# Side-chain swaps in a minibinder for probable cyclic pyranopterin monophosphate synthase

Our target is probable cyclic pyranopterin monophosphate synthase.

Target sequence: MSDDSELTHVTDDGDAQMVDVGEKPDTARRAVARGEITLQPSTVAAIETNDVEKGDVLAVARVGAIQAVKHTWETVPMCHQIPITNVDTEFSTSETAVELTVAVETTGKTGCEMEALEGVTTGLNVVWDMVKAAEKDADGQYPDTGIDSVEVIEKEKRAL

Starting binder sequence: GVTEKEVEDALENFLAFIKKLYEGMSERGRETLVRFIEDANASDMRKLYKAFRKSQRRKGEKVTKVTFRDLLKKYSLEEIKRRALEVLGR

This is the structural model for those sequences.
Amino acid sequence: MSDDSELTHVTDDGDAQMVDVGEKPDTARRAVARGEITLQPSTVAAIETNDVEKGDVLAVARVGAIQAVKHTWETVPMCHQIPITNVDTEFSTSETAVELTVAVETTGKTGCEMEALEGVTTGLNVVWDMVKAAEKDADGQYPDTGIDSVEVIEKEKRAL
Amino acid sequence: GVTEKEVEDALENFLAFIKKLYEGMSERGRETLVRFIEDANASDMRKLYKAFRKSQRRKGEKVTKVTFRDLLKKYSLEEIKRRALEVLGR
């Protein structure tokens, strides 16, 4: 349909320098999200000693988290694909929990906090899936398991 | 420094670690790992190598002194990725 670009892209008719006003510059963007999964103490210990039957829980969760960050545009309908320049994942454990922190960096006109959130939620889902046999009770329920505290803890925009 | 034999052994053990991850996965998970490796840049592969070294530590094994940078002095990123896919039958 008709375009209001007359304010941005005009002909030789004396409007050439006006086109710069309407375009935002790219910036470096960083976002950090975190979350945790609560587990039985024996399950956390098994993760820490790499003693889970399905394999190295944290290594698989890291792969899943990074892939989820890179593919957020495929699952969050309003997110556009953006150029992910870095994904950092960090796990820590307590007696009853595994925490995942995901930091994402991009260059562009939008932030990347949704990508960081997708990395956290997917990474923790991978942890849950790999330990679910240990976490189930006799009825197939998960009385001691939960993903909590999923939040964005940092957003940063920096001129290039 | 590190010897050529040590670098070769580290790569072989890293590839074995990747294969072991793969063997524990569902068919869809296996395709996810393959895609991860195919798309990986150096930073991604270094993080997977870090996971390997952490796995050695958690198992009480001697953690290799060979860094990912040492691997890259002998093998290109593309060669490391090719060998990883090869051990996965891809």
């Amino acid at each position: 349909m008709s375009d209001d670009s007359e304010l941005t892209h005009v002909t030789d008719d004396g409007d050439a320098q006006m086109v710069d006003v309407g375009e935002k510059p790219d910036t470096a963007r960083r976002a950090v999200a975190r979350g945790e999964i609560t587990l039985q103490p024996s399950t956390v210990a098994a993760i820490e000693t790499n003693d889970v039957e399905k394999g190295d829980v944290l290594a698989v969760a890291r792969v899943g988290a990074i892939q989820a960050v890179k593919h957020t545009w495929e699952t969050v309908p309003m997110c556009h694909q953006i150029p992910i320049t870095n994904v950092d994942t960090e796990f820590s454990t307590s007696e009853t929990a595994v925490e995942l922190t995901v930091a994402v960096e991009t260059t562009g006109k939008t932030g990347c906090e949704m990508e960081a959130l997708e990395g956290v939620t997917t990474g923790l889902n991978v942890v849950w899936d790999m330990v679910k046999a240990a976490e189930k009770d006799a009825d197939g329920q998960y009385p001691d398991t939960g993903i909590d505290s999923v939040e964005v803890i940092e957003k940063e925009k920096r001129a290039l | 420094g590190v010897t050529e034999k040590e670098v070769e052994d580290a790569l072989e053990n890293f590839l074995a670690f990747i294969k072991k991850l793969y063997e524990g996965m569902s068919e869809r998970g296996r395709e996810t790992l393959v895609r991860f490796i195919e798309d990986a840049n150096a930073s991604d592969m270094r993080k997977l190598y870090k996971a390997f070294r952490k796995s050695q530590r958690r198992k009480g094994e001697k953690v290799t002194k060979v860094t990912f940078r040492d691997l890259l002095k002998k093998y290109s990123l593309e060669e490391i990725k090719r060998r990883a896919l090869e051990v996965l039958g891809r």

Every structure and binding outcome here is a computed prediction, with no laboratory measurement behind it.

## Arg35Gln and Ala51Ser

The binder with Arg35Gln and Ala51Ser is predicted to outbind the starting design. In the binder's second helix, Arg35 only grazes target Gln67, and Gln35 grazes target Gln67 and His71. In its third helix, Ser51 rests against target Ala59 as alanine does, but adds a hydrogen bond to target Arg62. That bond is a plausible explanation, though we cannot separate swaps that arrive together. This candidate becomes the running best.

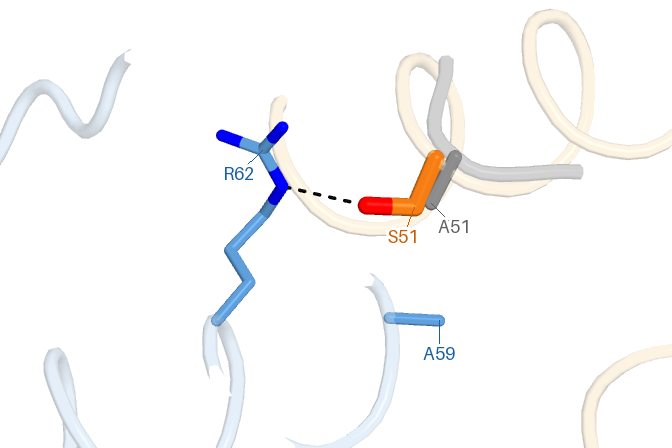
Ala51Ser beside target Ala59 and Arg62, with the old side chain in gray, the new one in orange and target residues in blue. Here and below, any dashes link polar atoms that lie close in one sampled model; some don't hold up in repeat predictions, and the text doesn't count them.

## Phe14Met and Gln35Arg

In the variant with Phe14Met and Gln35Arg, predicted recognition of the target is about the same. Position 14, in the binder's first helix, makes no lasting contact with either side chain, and binder position 35 still just brushes target Gln67 and His71. Restoring arginine at little cost hints that Ser51 matters more, although Phe14Met clouds the comparison. We keep neither swap.

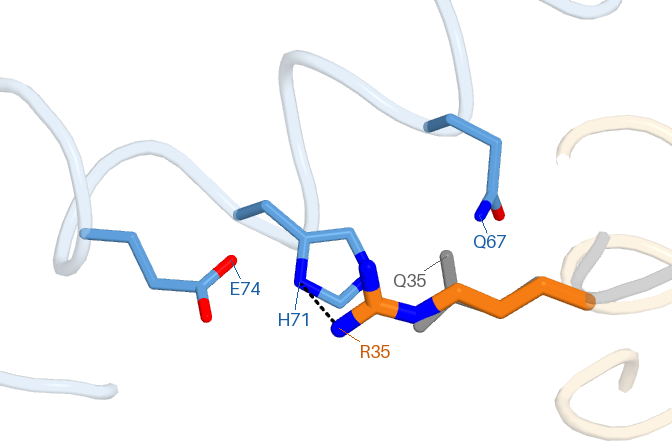
Gln35Arg with target Gln67, His71 and Glu74.

## Leu21Pro

Think of Leu21Pro as a predicted downgrade to binding. Leucine, in the binder's first helix, lies against target Ala59, whereas proline meets target Val60. Elsewhere some contacts appear, but binder Asp39 loses its backbone hydrogen bond to target Lys70, and binder Lys50 its salt bridge to target Glu90. Proline lacks the amide hydrogen a helix relies on, so it may distort the fit. Leucine stays.

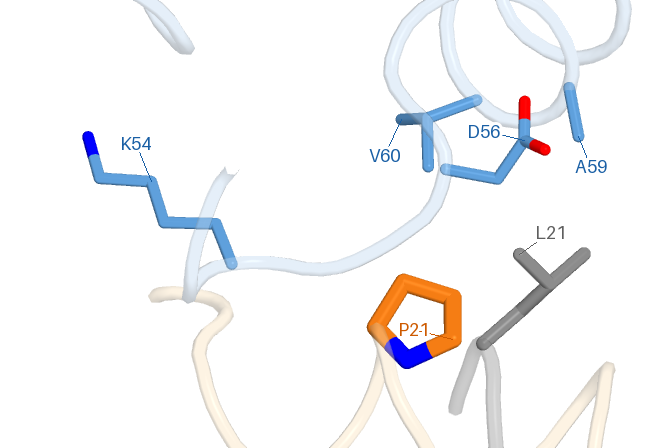
Leu21Pro with target Lys54, Asp56, Ala59 and Val60.

## Phe36Ser and Lys50Arg

The computed binding outcome for Phe36Ser with Lys50Arg, against the running best, is a large loss. Before the swaps, Phe36 in the binder's second helix nestles against target Val63, Ile66 and Gln67, while Lys50 in its third pairs with target Glu90. Afterward, the binder cannot be placed reliably, so we have no new contacts to read. Taking an aromatic ring off a mostly hydrophobic patch is a likely cause, but this candidate alone cannot assign blame. We drop both swaps.

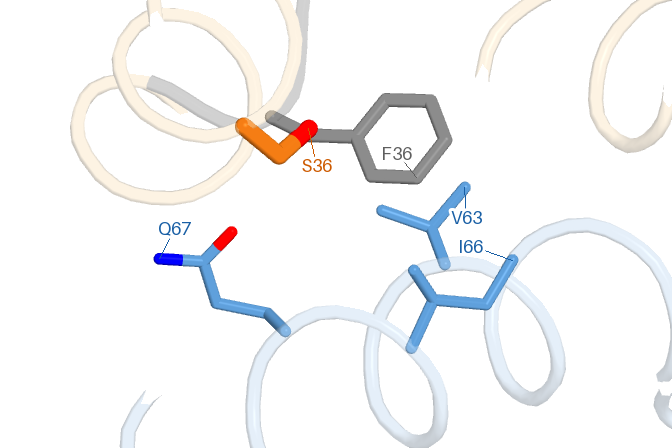
Phe36Ser with target Val63, Ile66 and Gln67.

## Lys54Glu

The binder with Lys54Glu is predicted to outbind the running best by a wide margin. Look at the charges. Lysine, on the binder's third helix, puts a positive charge next to target Arg62, which is also positive. Glutamate forms a salt bridge with that same arginine. Other contacts shift too, but turning repulsion into attraction is the simplest reading. We carry Glu54 forward.

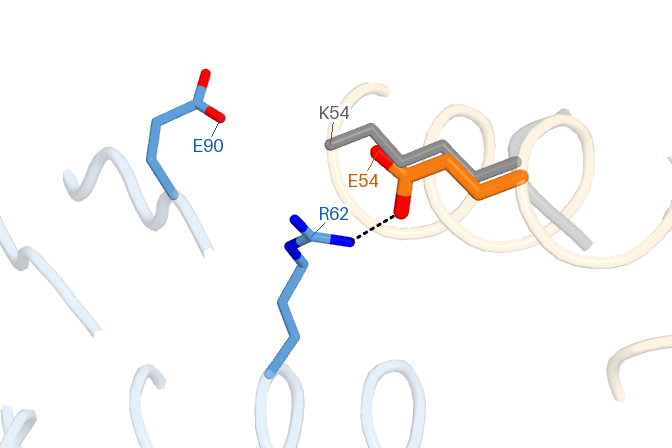
Lys54Glu with target Arg62 and Glu90.

## Glu54Tyr

In the Glu54Tyr variant, modelled recognition of the target is far poorer. The salt bridge to target Arg62 disappears, and tyrosine hardly reaches that residue. Because tyrosine is neutral, we can infer that the attraction itself matters here, beyond relief from lysine's repulsion. Glutamate stays.

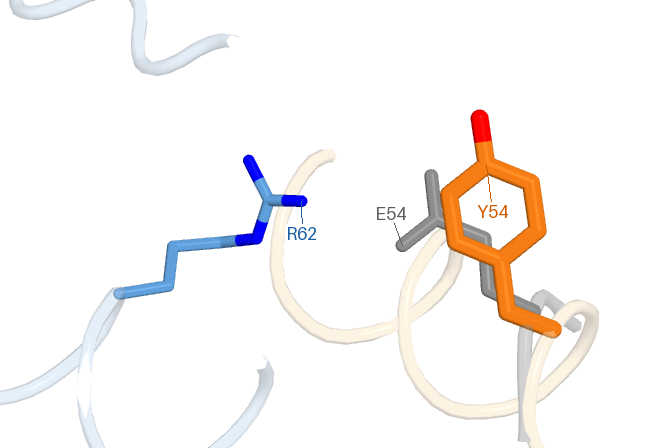
Glu54Tyr with target Arg62.

## Lys50Arg

Think of Lys50Arg, now on its own, as a neutral swap for predicted binding. Both side chains are positive, bridge to target Glu90 and sit near the like charge of target Arg62. This tolerance points to Phe36Ser as the damaging half of the earlier pair. The running best keeps lysine.

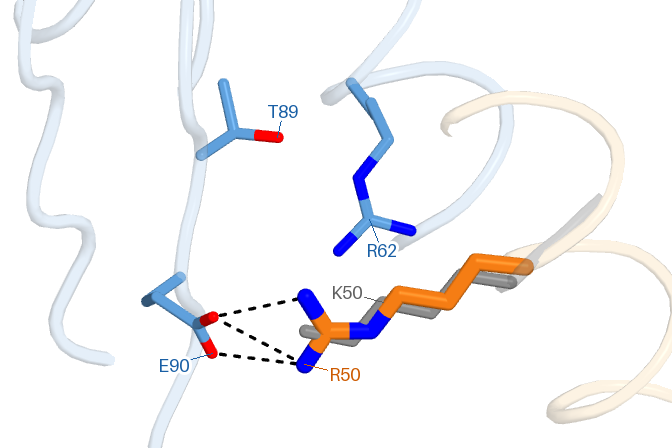
Lys50Arg with target Arg62, Thr89 and Glu90.

## Ser51Thr

Compared with the running best, the expected binding outcome for Ser51Thr is a large loss. Yet threonine, like serine, touches target Ala59 and hydrogen-bonds to target Arg62, so the contacts don't explain it. Perhaps the extra methyl group crowds a tight spot, or the branched side chain suits the helix less well. We keep serine.

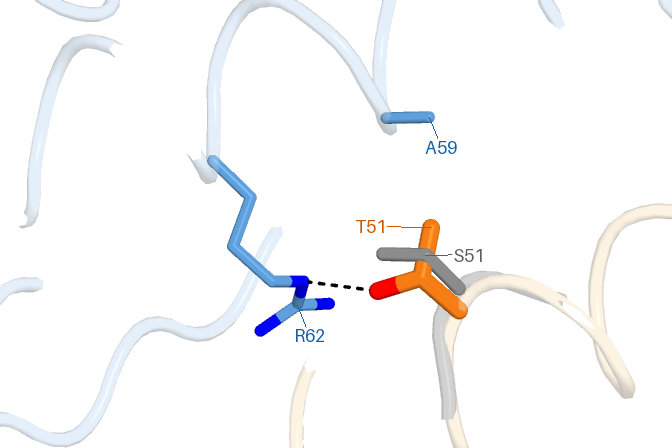
Ser51Thr with target Ala59 and Arg62.

## Phe17Ala and Asp44Pro

The binder with Phe17Ala and Asp44Pro is predicted to fall far short of the running best. Beforehand, Phe17 in the binder's first helix leans on target Ala59, and Asp44 in its third forms a salt bridge with target Lys70. Afterward, no trustworthy arrangement of the complex emerges. Lost hydrophobic bulk, a lost charge pair and a proline in a helix could each contribute. Neither swap goes forward.

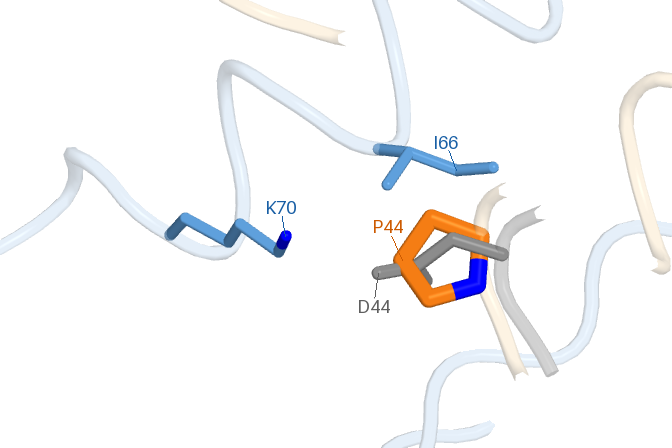
Asp44Pro with target Ile66 and Lys70.

## Gln35Thr

In the Gln35Thr variant, computed recognition of the target is intact. Glutamine skims target Gln67 and His71, and threonine skims only Gln67. This binder position seems too peripheral for the choice to matter much. The running best is unchanged.

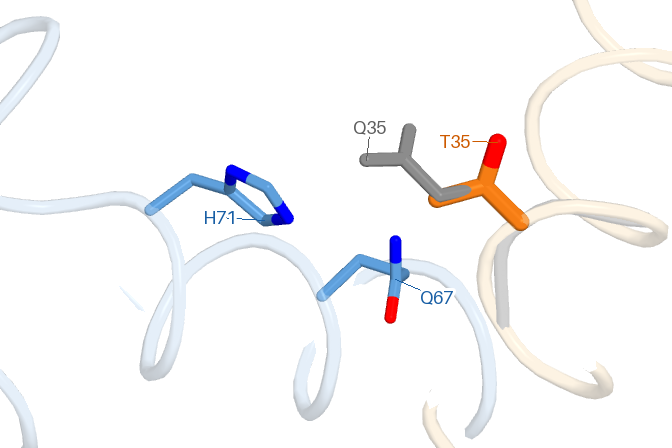
Gln35Thr with target Gln67 and His71.

## Arg58His

Think of Arg58His as a downgrade to modelled binding. Arginine, late in the binder's third helix, lies along target Glu48 and Thr49, while histidine retains only Glu48. The shorter, stiffer side chain probably covers this surface less well. Arginine stays.

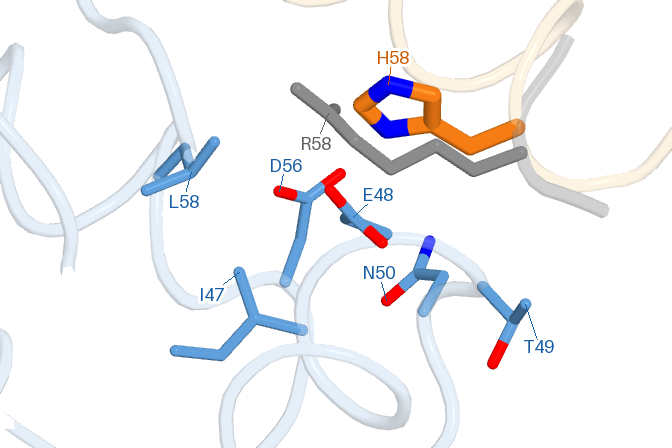
Arg58His with target Ile47, Glu48, Thr49, Asn50, Asp56 and Leu58.

## Asp39Asn

The predicted binding outcome for Asp39Asn, set against the running best, is a wash. From the binder's second helix, either residue makes only glancing contact with target Lys70, which suggests that the negative charge contributes little here. We stay with aspartate.

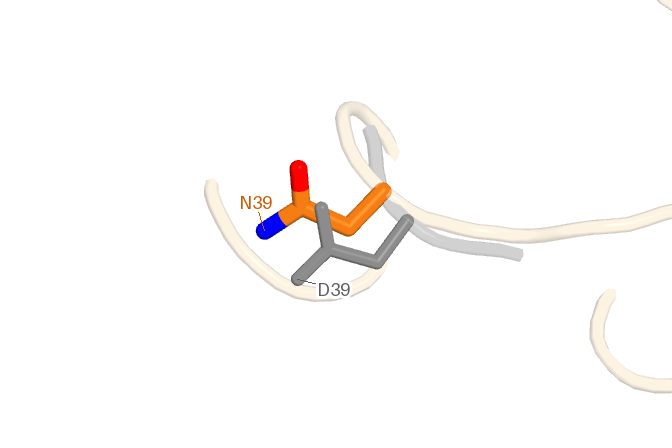
Asp39Asn, with no target residue near enough to be drawn.

## Asn41Ser and Arg58Gln

The binder with Asn41Ser and Arg58Gln is expected to roughly match the running best. In a binder loop, Asn41 brushes target Thr85, and serine gives up that faint contact. Binder Gln58 keeps arginine's contacts with target Glu48 and Thr49 and adds a hydrogen bond to target Asn50, while binder Ser55 loses its bond to target Asp56. Taken with histidine, this suggests reach matters more than charge at binder position 58, though the paired swaps could offset each other. We adopt neither.

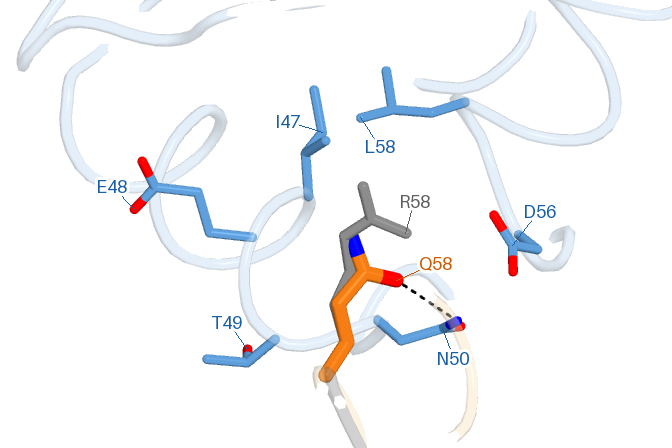
Arg58Gln with target Ile47, Glu48, Thr49, Asn50, Asp56 and Leu58.

## Asp44Ala

In the Asp44Ala variant, predicted recognition of the target is much poorer. Aspartate's salt bridge to target Lys70 goes, and alanine finds no stable partner. Alanine is comfortable in helices, so the missing charge pair is the likelier cause, and it may also account for part of the result with Asp44Pro. We keep aspartate.

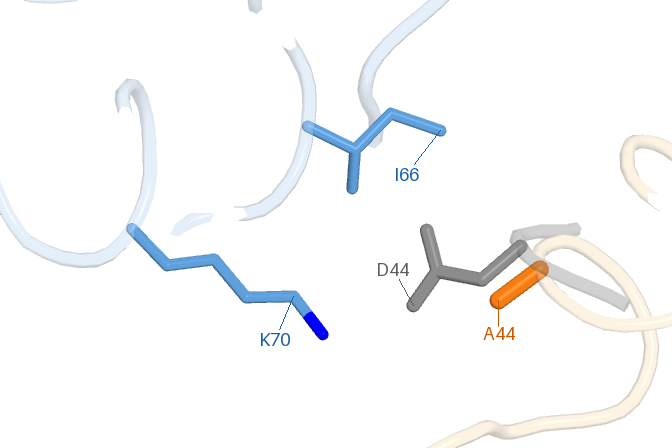
Asp44Ala with target Ile66 and Lys70.

## Lys47Glu

Think of Lys47Glu as a large upgrade to predicted binding. Lysine, in the binder's third helix, already looks well placed, with a salt bridge to target Asp88 and a hydrogen bond to the backbone of target Val87. Glutamate bridges to target Arg62 instead, hydrogen-bonds to both the backbone and side chain of target Thr89, and fits against target Arg62, Ile66, Val87 and Asp88.

Nearby, binder Ser43 gains contacts with target Asn86 and Val87, while farther along the helix binder Ser55 and Arg58 lose some of theirs. The new network apparently outweighs both those losses and the like charge of target Asp88. We keep Glu47.

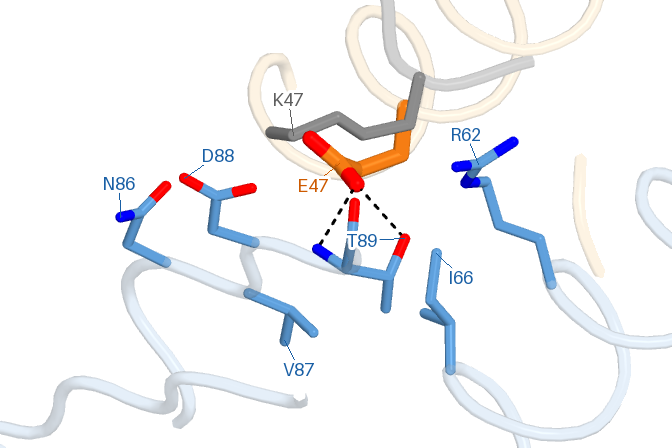
Lys47Glu with target Arg62, Ile66, Asn86, Val87, Asp88 and Thr89.

## Arg35Gln, Lys47Glu, Ala51Ser and Lys54Glu together

This candidate is the best overall, with predicted binding far better than that of the starting design.

Final sequence: GVTEKEVEDALENFLAFIKKLYEGMSERGRETLVQFIEDANASDMRELYKSFRESQRRKGEKVTKVTFRDLLKKYSLEEIKRRALEVLGR

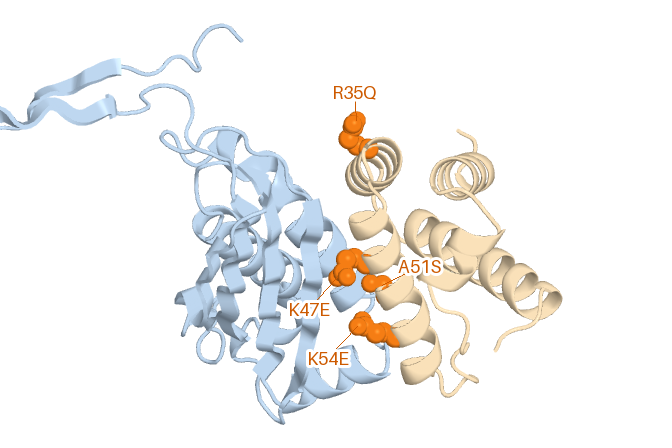
The whole final complex, with the target in pale blue, the binder in pale orange and the side chains that differ from the start as orange spheres.

So what does this target want? The predictions favor surrounding target Arg62 with partners from the binder's third helix: glutamates at 47 and 54, and a small hydrogen-bonding serine at 51. They also favor an acidic residue at binder position 44, facing target Lys70. Either lysine or arginine at binder position 50 can pair with target Glu90.

For the hydrophobic surface, they favor binder Phe36 against target Val63 and Ile66, and binder Leu21 against target Ala59. A long, flexible side chain appears to suit binder position 58, while binder positions 14, 35, 39 and 41 seem to tolerate the swaps tried.

On the binder, the predictions argue against proline in the contacting helices, lysine or tyrosine at 54, threonine at 51, histidine at 58, and removing the ring at 36 or the charge at 44.